The starting design was a 121-residue nanobody that sat with its three CDR loops across helices and neighbouring strands of its target, a HicB-like antitoxin domain-containing protein from Aerococcus.

Target sequence: MYLYYAIFTPSAGQFAIEFPDLEGAFSCGEDMDEALYMAKDLLEGWLIIAEEEGDPIPTPSLPDDLLVPEDALVLPIEVDLAQAKKKHFPSAE

Starting nanobody: QVQLQESGGGLVQPGGSLRLSCAASGFTSRKNYMYWVRQAPEKGLEWVSTISLLGGTTYYADSVKGRFTVSRDNAKNTLYLQMNSLKPEDAAQYYCAKLQRGPTGIYELYRGQGTQVTVSS

Computed backbone of the complex, before any changes:
């Protein structure tokens, strides 16, 4: 089980999504429901690829330690990596 | 040094097909959501397609849905756009892109130089 905080920033009528602890982990959504879905998908993919490549998985920052833009929301996103792999690779894993 | 290099554009007749490629270097493209956007002369930038890190989730603008297919080969750090049943209104400079945090802290779309698609008889 992995937990990382994502920053959801309103921008141009959408939400920008970033995981500050994870390099390259950006996405966006048209509303909050889509943004939460996109954040979950992003974290799942990031962790699967990091494991596959043998990359170090960063220690999650505490929410109080994050640089959060004004008007942004900080929410925990959880991933069970075994379940995520079954979801994305149902016939291979 | 982040680089995105688009290729595969050209002249095609209406109803024809093209496959665009985007070679990524200088970053771990596998860990990025990737996008195709396009810009016709004297028009704004138009979103075309989105693909998730693993390629399992794809999104398309209504104007291209059913005709275009986005895919990626993460082993080669390459993004693709298969364009079928091309129409004159698809003629544009096509860019692959990623999101990043800009110098002012505002999120921005980083794109390559693009590849031209021309549709004419």
């Amino acid at each position: 089980m992995y937990l990382y905080y994502a920053i959801f920033t309103p921008s141009a009528g959408q939400f920008a999504i970033e995981f500050p602890d994870l390099e390259g982990a950006f996405s966006c959504g048209e509303d909050m429901d889509e943004a939460l879905y996109m954040a979950k998908d992003l974290l799942e993919g990031w962790l699967i690829i990091a494991e596959e490549e043998g990359d170090p998985i960063p220690t999650p920052s505490l929410p109080d330690d994050l640089l959060v833009p004004e008007d942004a929301l900080v929410l925990p996103i959880e991933v069970d990596l075994a379940q995520a792999k079954k979801k994305h690779f149902p016939s291979a894993e | 040094q982040v680089q995105l290099q688009e290729s595969g554009g050209g002249l095609v007749q209406p109803g024809g097909s093209l496959r665009l490629s985007c070679a990524a270097s200088g970053f771990t493209s596998r860990k990025n959501y990737m996008y195709w956007v396009r810009q016709a002369p004297e028009k704004g930038l138009e979103w075309v397609s989105t693909i998730s890190l693993l390629g399992g989730t794809t999104y398309y603008a209504d104007s291209v849905k059913g005709r275009f297919t986005v895919s990626r080969d993460n082993a080669k750090n390459t993004l693709y756009l298969q364009m079928n049943s091309l129409k004159p209104e698809d003629a544009a400079q096509y860019y692959c892109a990623k999101l990043q945090r800009g110098p002012t802290g505002i999120y921005e779309l980083y794109r390559g130089q693009g590849t031209q698609v021309t549709v004419s008889s």

Residues are numbered sequentially along each chain, not by an antibody scheme. The structures and outcomes were all computed rather than measured, with each effect judged by comparing predicted interfaces.

In CDR1, R30 and K31 lay against the target helix around I49 and formed salt bridges with target E53 and D55, respectively, while binder Y33 hydrogen-bonded to target D41. In CDR2, L53 and L54 covered a largely nonpolar surface around target G45, and binder Y59 rested on target M38. CDR3 faced the strands, where its L99, R101 and Y107 gathered around target F26. Each step made one substitution in the template, meaning the best design up to that point.

The first step, Y107I in CDR3, was predicted to strengthen binding greatly. The tyrosine had touched target T9, A16, E18 and F26 and hydrogen-bonded to E18. Isoleucine kept the packing against A16, E18 and F26 but gave up the rest, and binder R101 also lost contact with target F26. Those losses do not explain a gain, though a compact nonpolar side chain may fit the strand surface more comfortably. I107 became part of the template.

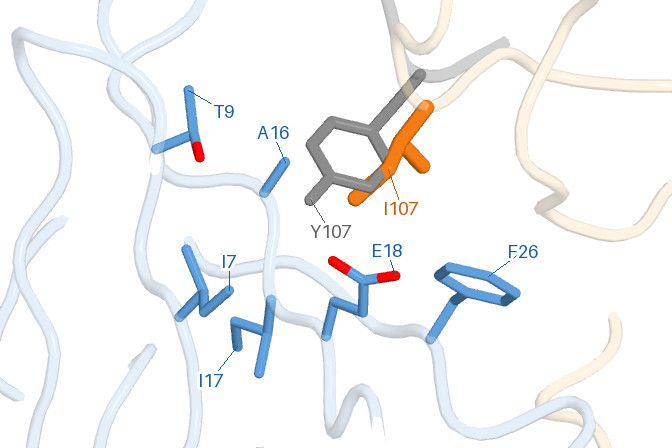
Y107I near target T9, A16, E18 and F26, with the old side chain in gray, the new one in orange and target residues in blue. The close-ups each come from a single predicted structure, whose polar contacts are dashed; the description keeps to bonds found in a majority of the models.

Y33F, in CDR1, left predicted binding about the same. Removing the hydroxyl removed the hydrogen bond to target D41, while the ring stayed against target S27, M38 and L42. The bond apparently added little, as can happen when polar groups are equally well satisfied by water. The template kept Y33.

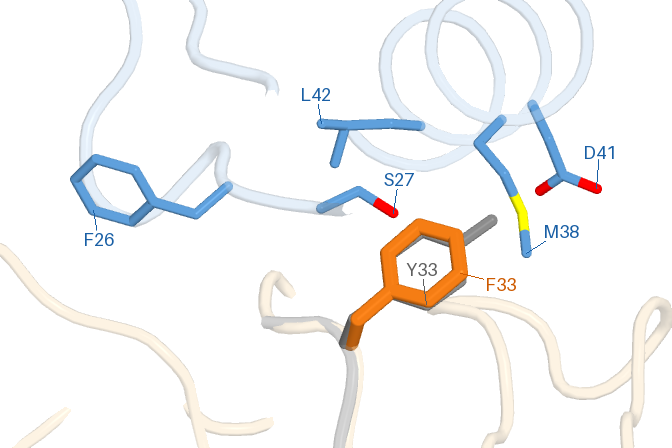
Y33F beside target S27, M38, D41 and L42.

In CDR2, T57S made no appreciable difference in the model. Threonine only grazed target Y37 and D41, and serine did likewise. The methyl group that distinguishes them seemed to have little to do at this edge of the interface, and T57 stayed.

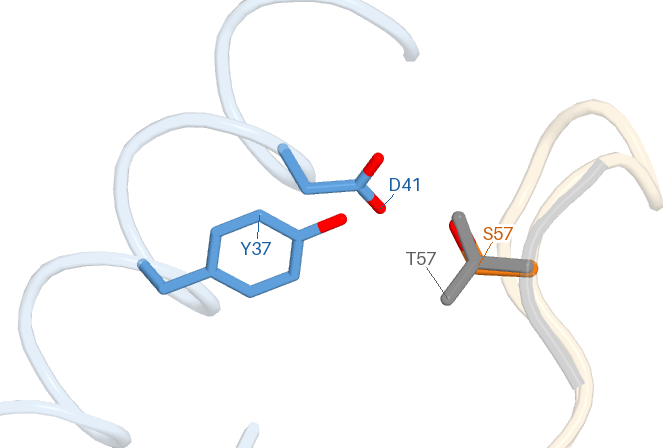
T57S with target Y37 and D41.

I107G brought a large predicted loss. Where isoleucine had covered target A16, E18 and F26, glycine made only a glancing contact with F26. It probably left the strand surface uncovered and may also have loosened CDR3. Since isoleucine had outperformed both tyrosine and glycine, its advantage looked like a matter of fit rather than simply smaller size.

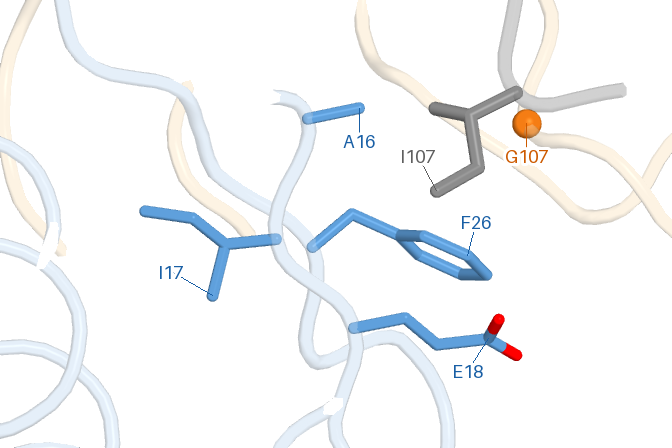
I107G against target A16, E18 and F26.

With Y35V, at the end of CDR1, the nanobody was far less likely to bind, by the model. The tyrosine had only brushed target S27 and C28, and valine made no lasting contact. Farther along the loop, R30 lost its packing against target E53, and binder K31 lost its packing against target W46 and A50. The ring may therefore have helped to position CDR1, a role its direct contacts would understate.

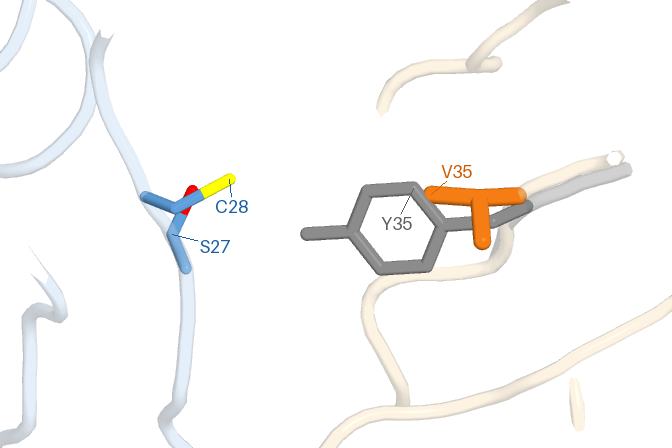
Y35V near target S27 and C28.

Shortening a CDR3 side chain through L99V was predicted to weaken binding sharply. In the template, leucine reached both target F26 and S27. Valine reached only F26, and binder I107 slipped off target A16. Both side chains are hydrophobic, so the likely problem was geometry: valine is shorter and branches closer to the backbone.

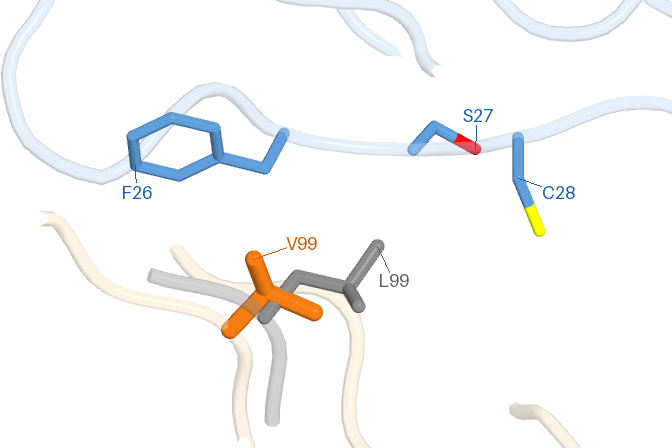
L99V alongside target F26, S27 and C28.

R30Y in CDR1 gave a predicted loss. Tyrosine lay against target I49 and E53 as arginine had, but could not replace the salt bridge to E53. Arginine offers a long stem for packing and a positive tip for an acidic partner, and the result suggested that the charge mattered at this end of the target helix.

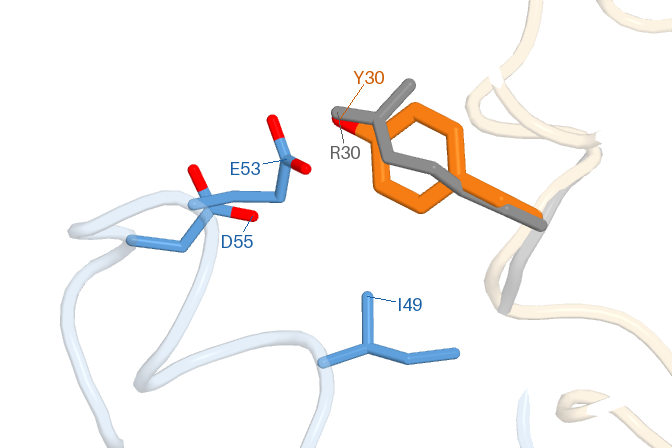
R30Y with target I49, E53 and D55.

Y33V was about neutral for predicted binding. Valine made only light contact with target F26, S27 and L42, giving up the ring's firmer packing and the hydrogen bond to target D41. The contacts do not explain this tolerance. Binder I107 also lost target A16, as it had in both earlier neutral steps, so that shift alone was unlikely to account for the cost of L99V. Y33 was retained.

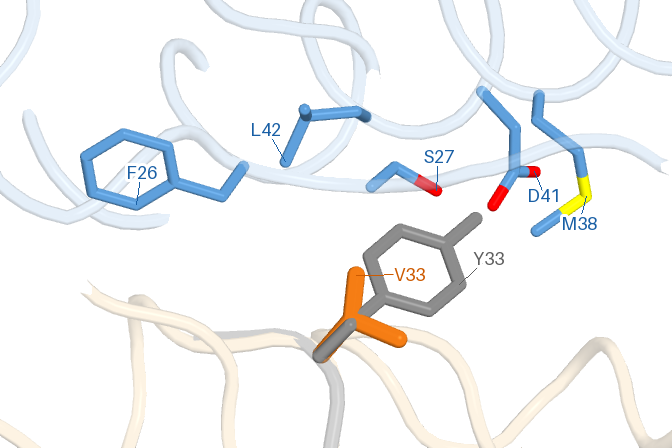
Y33V among target F26, S27, M38, D41 and L42.

The next substitution, Y35T, weakened modelled binding by a wide margin. Threonine, like valine, had no consistent contact with the target, whereas tyrosine had skimmed target S27 and C28. This time binder R30 and K31 kept their packing, so its disruption could not explain both results. A reading that fits both is that the large ring filled space supporting the binding face, which neither small side chain could do.

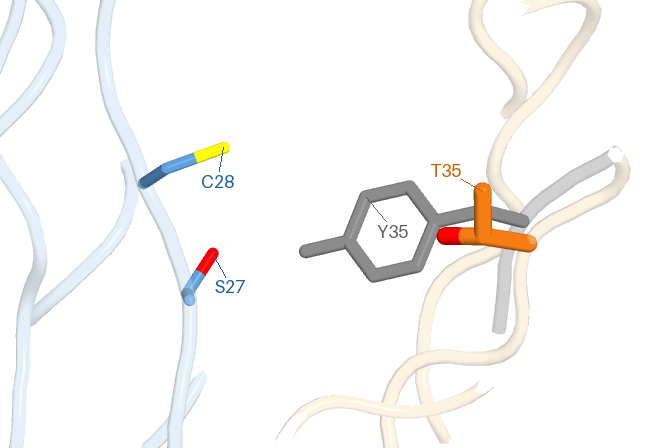
Y35T beside target S27 and C28.

G56D in CDR2 produced a predicted gain. Glycine had made no stable contact, while aspartate formed a hydrogen bond to H88, in a helix near the target's C terminus. It also came close to the like-charged target D41. The new bond, perhaps helped by a less flexible loop, appeared to outweigh any repulsion. The template now carried D56 as well as I107.

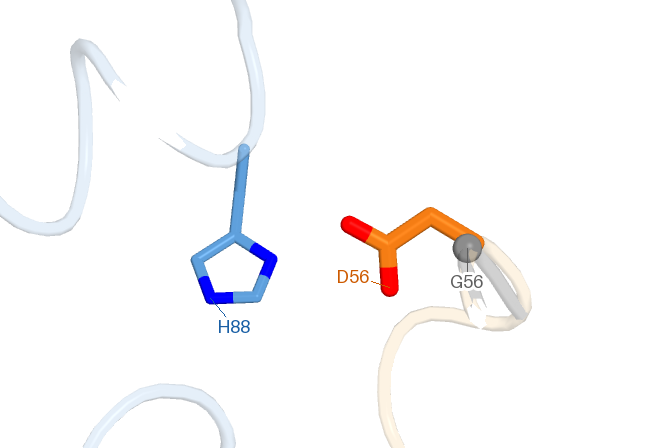
G56D with target H88.

R30H made binding less likely, according to the model. In this template, arginine formed salt bridges with both target E53 and D55. Histidine preserved the packing against target I49 and E53, but offered a hydrogen bond to E53 in place of the ion pairs. Because histidine is shorter and mostly uncharged at neutral pH, this agreed with R30Y in suggesting a preference for a long, positive side chain.

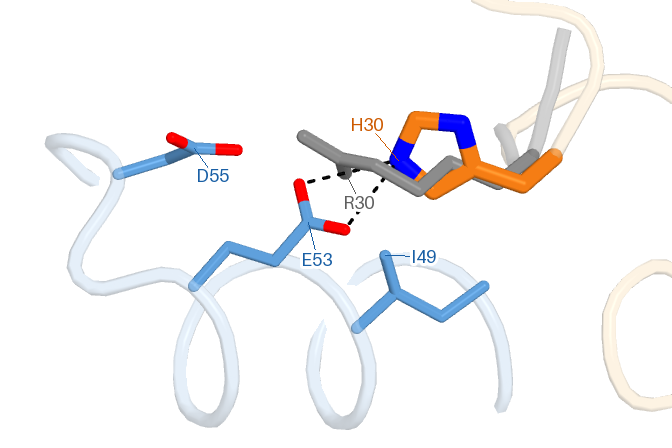
R30H near target I49, E53 and D55.

Predicted binding held roughly steady with R101S in CDR3. The salt bridge to target E18 disappeared, serine settled against target F26, and binder I107 stopped packing against target E18. Either the new contact compensated or the ion pair had been worth little, a reminder that salt bridges vary in value with their surroundings. R101 remained in the template.

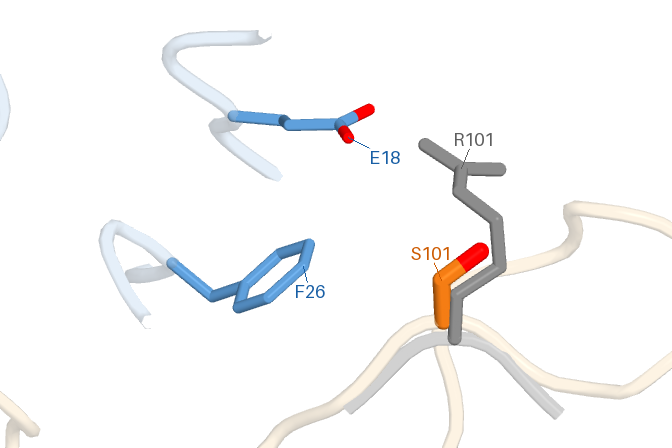
R101S beside target E18 and F26.

L54E in CDR2 led to a large predicted loss. Leucine had nestled among target G45, I48, I49, H88 and F89. With glutamate, the model could not place the nanobody reliably, so there were no new contacts to interpret. A plausible cause was the cost of stripping water from a charged group to put it in a mostly nonpolar site.

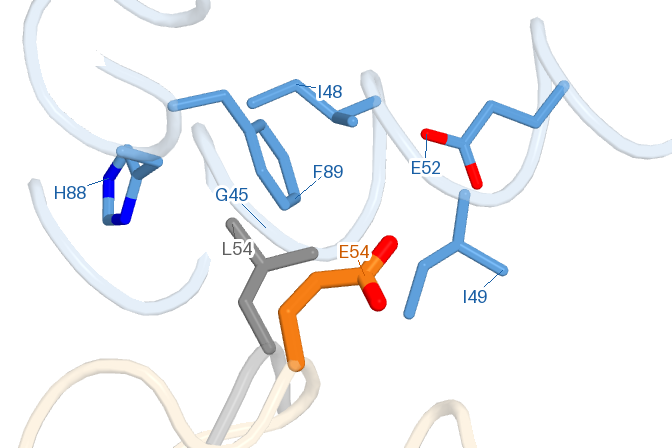
L54E with target G45, I48, I49, H88 and F89.

One residue earlier, L53S was predicted to weaken binding greatly. Leucine had pressed against target L42, G45, W46 and I49, while serine only skirted the last three. A glycine such as target G45 leaves a hollow on a helix surface that a partner's side chain can fill. Serine was probably too small and too polar to do so.

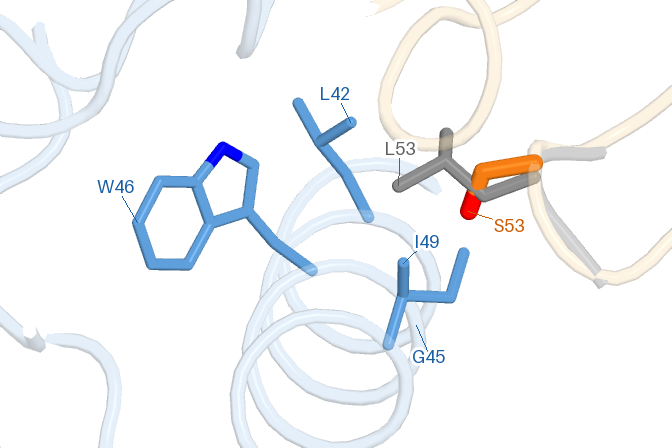
L53S facing target L42, G45, W46 and I49.

D56S came out as a predicted loss. Serine still hydrogen-bonded to target H88 and removed the like-charge pairing with target D41, so the contacts alone do not account for the result. A carboxylate may simply be the better partner for that histidine, particularly if the ring carries some positive charge. That would fit aspartate's lead over both glycine and serine, and D56 was kept.

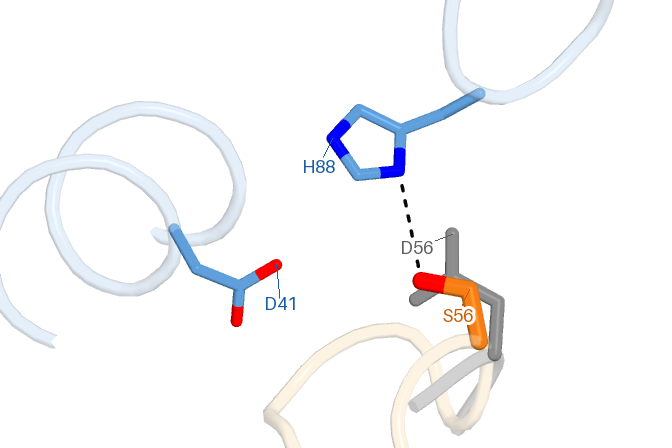
D56S with target D41 and H88.

By the model, L54Y left the nanobody much less likely to bind. Tyrosine kept contact with target I48, I49 and F89 and added a hydrogen bond to target E52, but no longer packed against target G45 or H88. The long, flat ring presumably could not sit where leucine had, and the extra bond did not seem to repay the poorer fit.

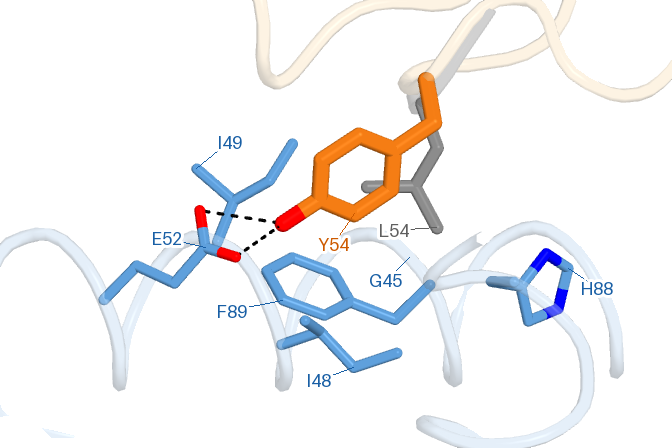
L54Y among target G45, I48, I49, E52, H88 and F89.

S29F in CDR1 was predicted to strengthen binding. Neither serine nor phenylalanine made sustained contact with the target, but the neighbouring binder residue T28 gained a hydrogen bond to E23 in a target loop. The effect was probably indirect. Many antibody domains have a phenylalanine here that tucks inward and shapes CDR1, and this one may have done the same. F29 joined D56 and I107 in the template.

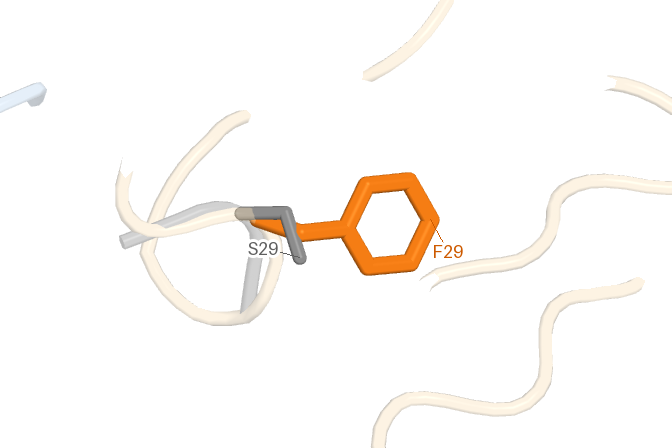
S29F in the nanobody, with no target residue close enough to be drawn.

L54I yielded neither a clear predicted gain nor a clear loss. Isoleucine held on to target G45, I48, I49 and F89 but not H88, while binder K31 picked up packing against target D55. Set beside glutamate and tyrosine, it suggested that the site suited a medium-sized aliphatic side chain, with some freedom in its branching. The template kept L54.

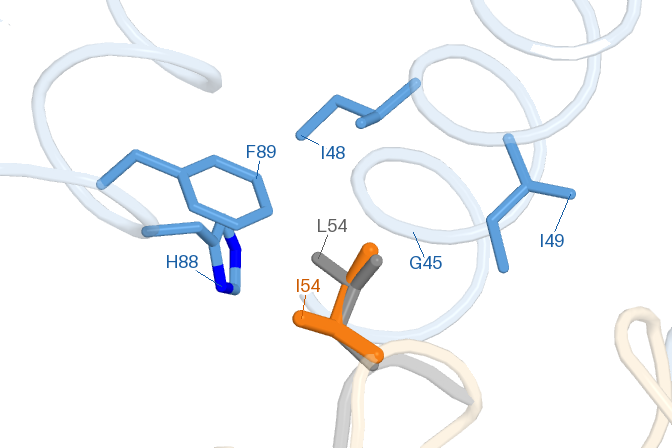
L54I against target G45, I48, I49, H88 and F89.

For S52Y in CDR2, the predicted loss was large. Serine had made only marginal contact with target D41. Tyrosine packed against target M38 and D41, and binder Y33 gained a hydrogen bond to the backbone of target L42. However, binder K31 and L53 both lost target I49, and binder D56 was no longer close to target D41. The added bulk may have levered the loops out of position on the helix, so S52 stayed.

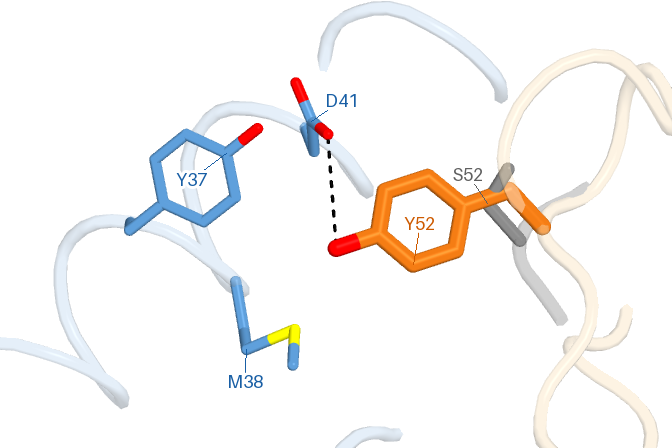
S52Y beside target Y37, M38 and D41.

The best design overall combined S29F, G56D and Y107I. Its interface was predicted with confidence, and by the model it was far more likely to bind than the starting nanobody.

Final nanobody: QVQLQESGGGLVQPGGSLRLSCAASGFTFRKNYMYWVRQAPEKGLEWVSTISLLGDTTYYADSVKGRFTVSRDNAKNTLYLQMNSLKPEDAAQYYCAKLQRGPTGIIELYRGQGTQVTVSS

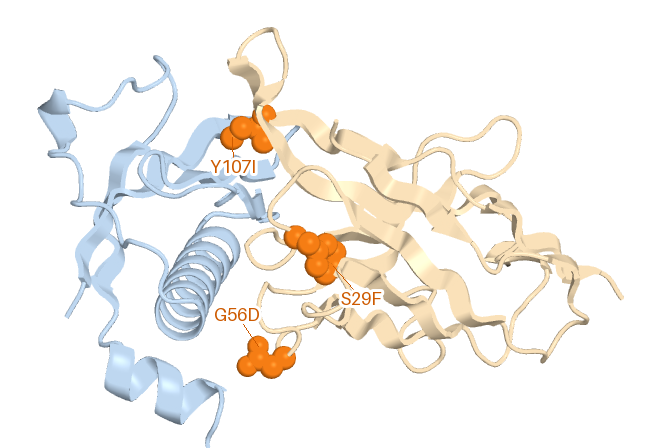
The whole final complex, with the target in pale blue, the nanobody in pale orange and its changed side chains F29, D56 and I107 as orange spheres.

Against this target, the predictions favored well-fitted aliphatic side chains on two surfaces. On the helix around target G45 and I49, they preferred leucine at binder position 53 and leucine or isoleucine at 54. On the strands around target F26, they preferred leucine at binder position 99 and isoleucine at 107. Around these patches, they favored binder R30 facing the acidic target E53 and D55, and binder D56 paired with target H88. Aromatic residues at binder positions 29 and 35 also did best despite little or no direct contact, possibly by supporting the loops.

Binder positions 33, 57 and 101 tolerated the substitutions tried. The changes to avoid, by the model, were shrinking binder Y35, L53, L99 or I107, putting an acidic or large aromatic side chain at 54, removing the charge at 30 or 56, and crowding position 52 with a bulky ring.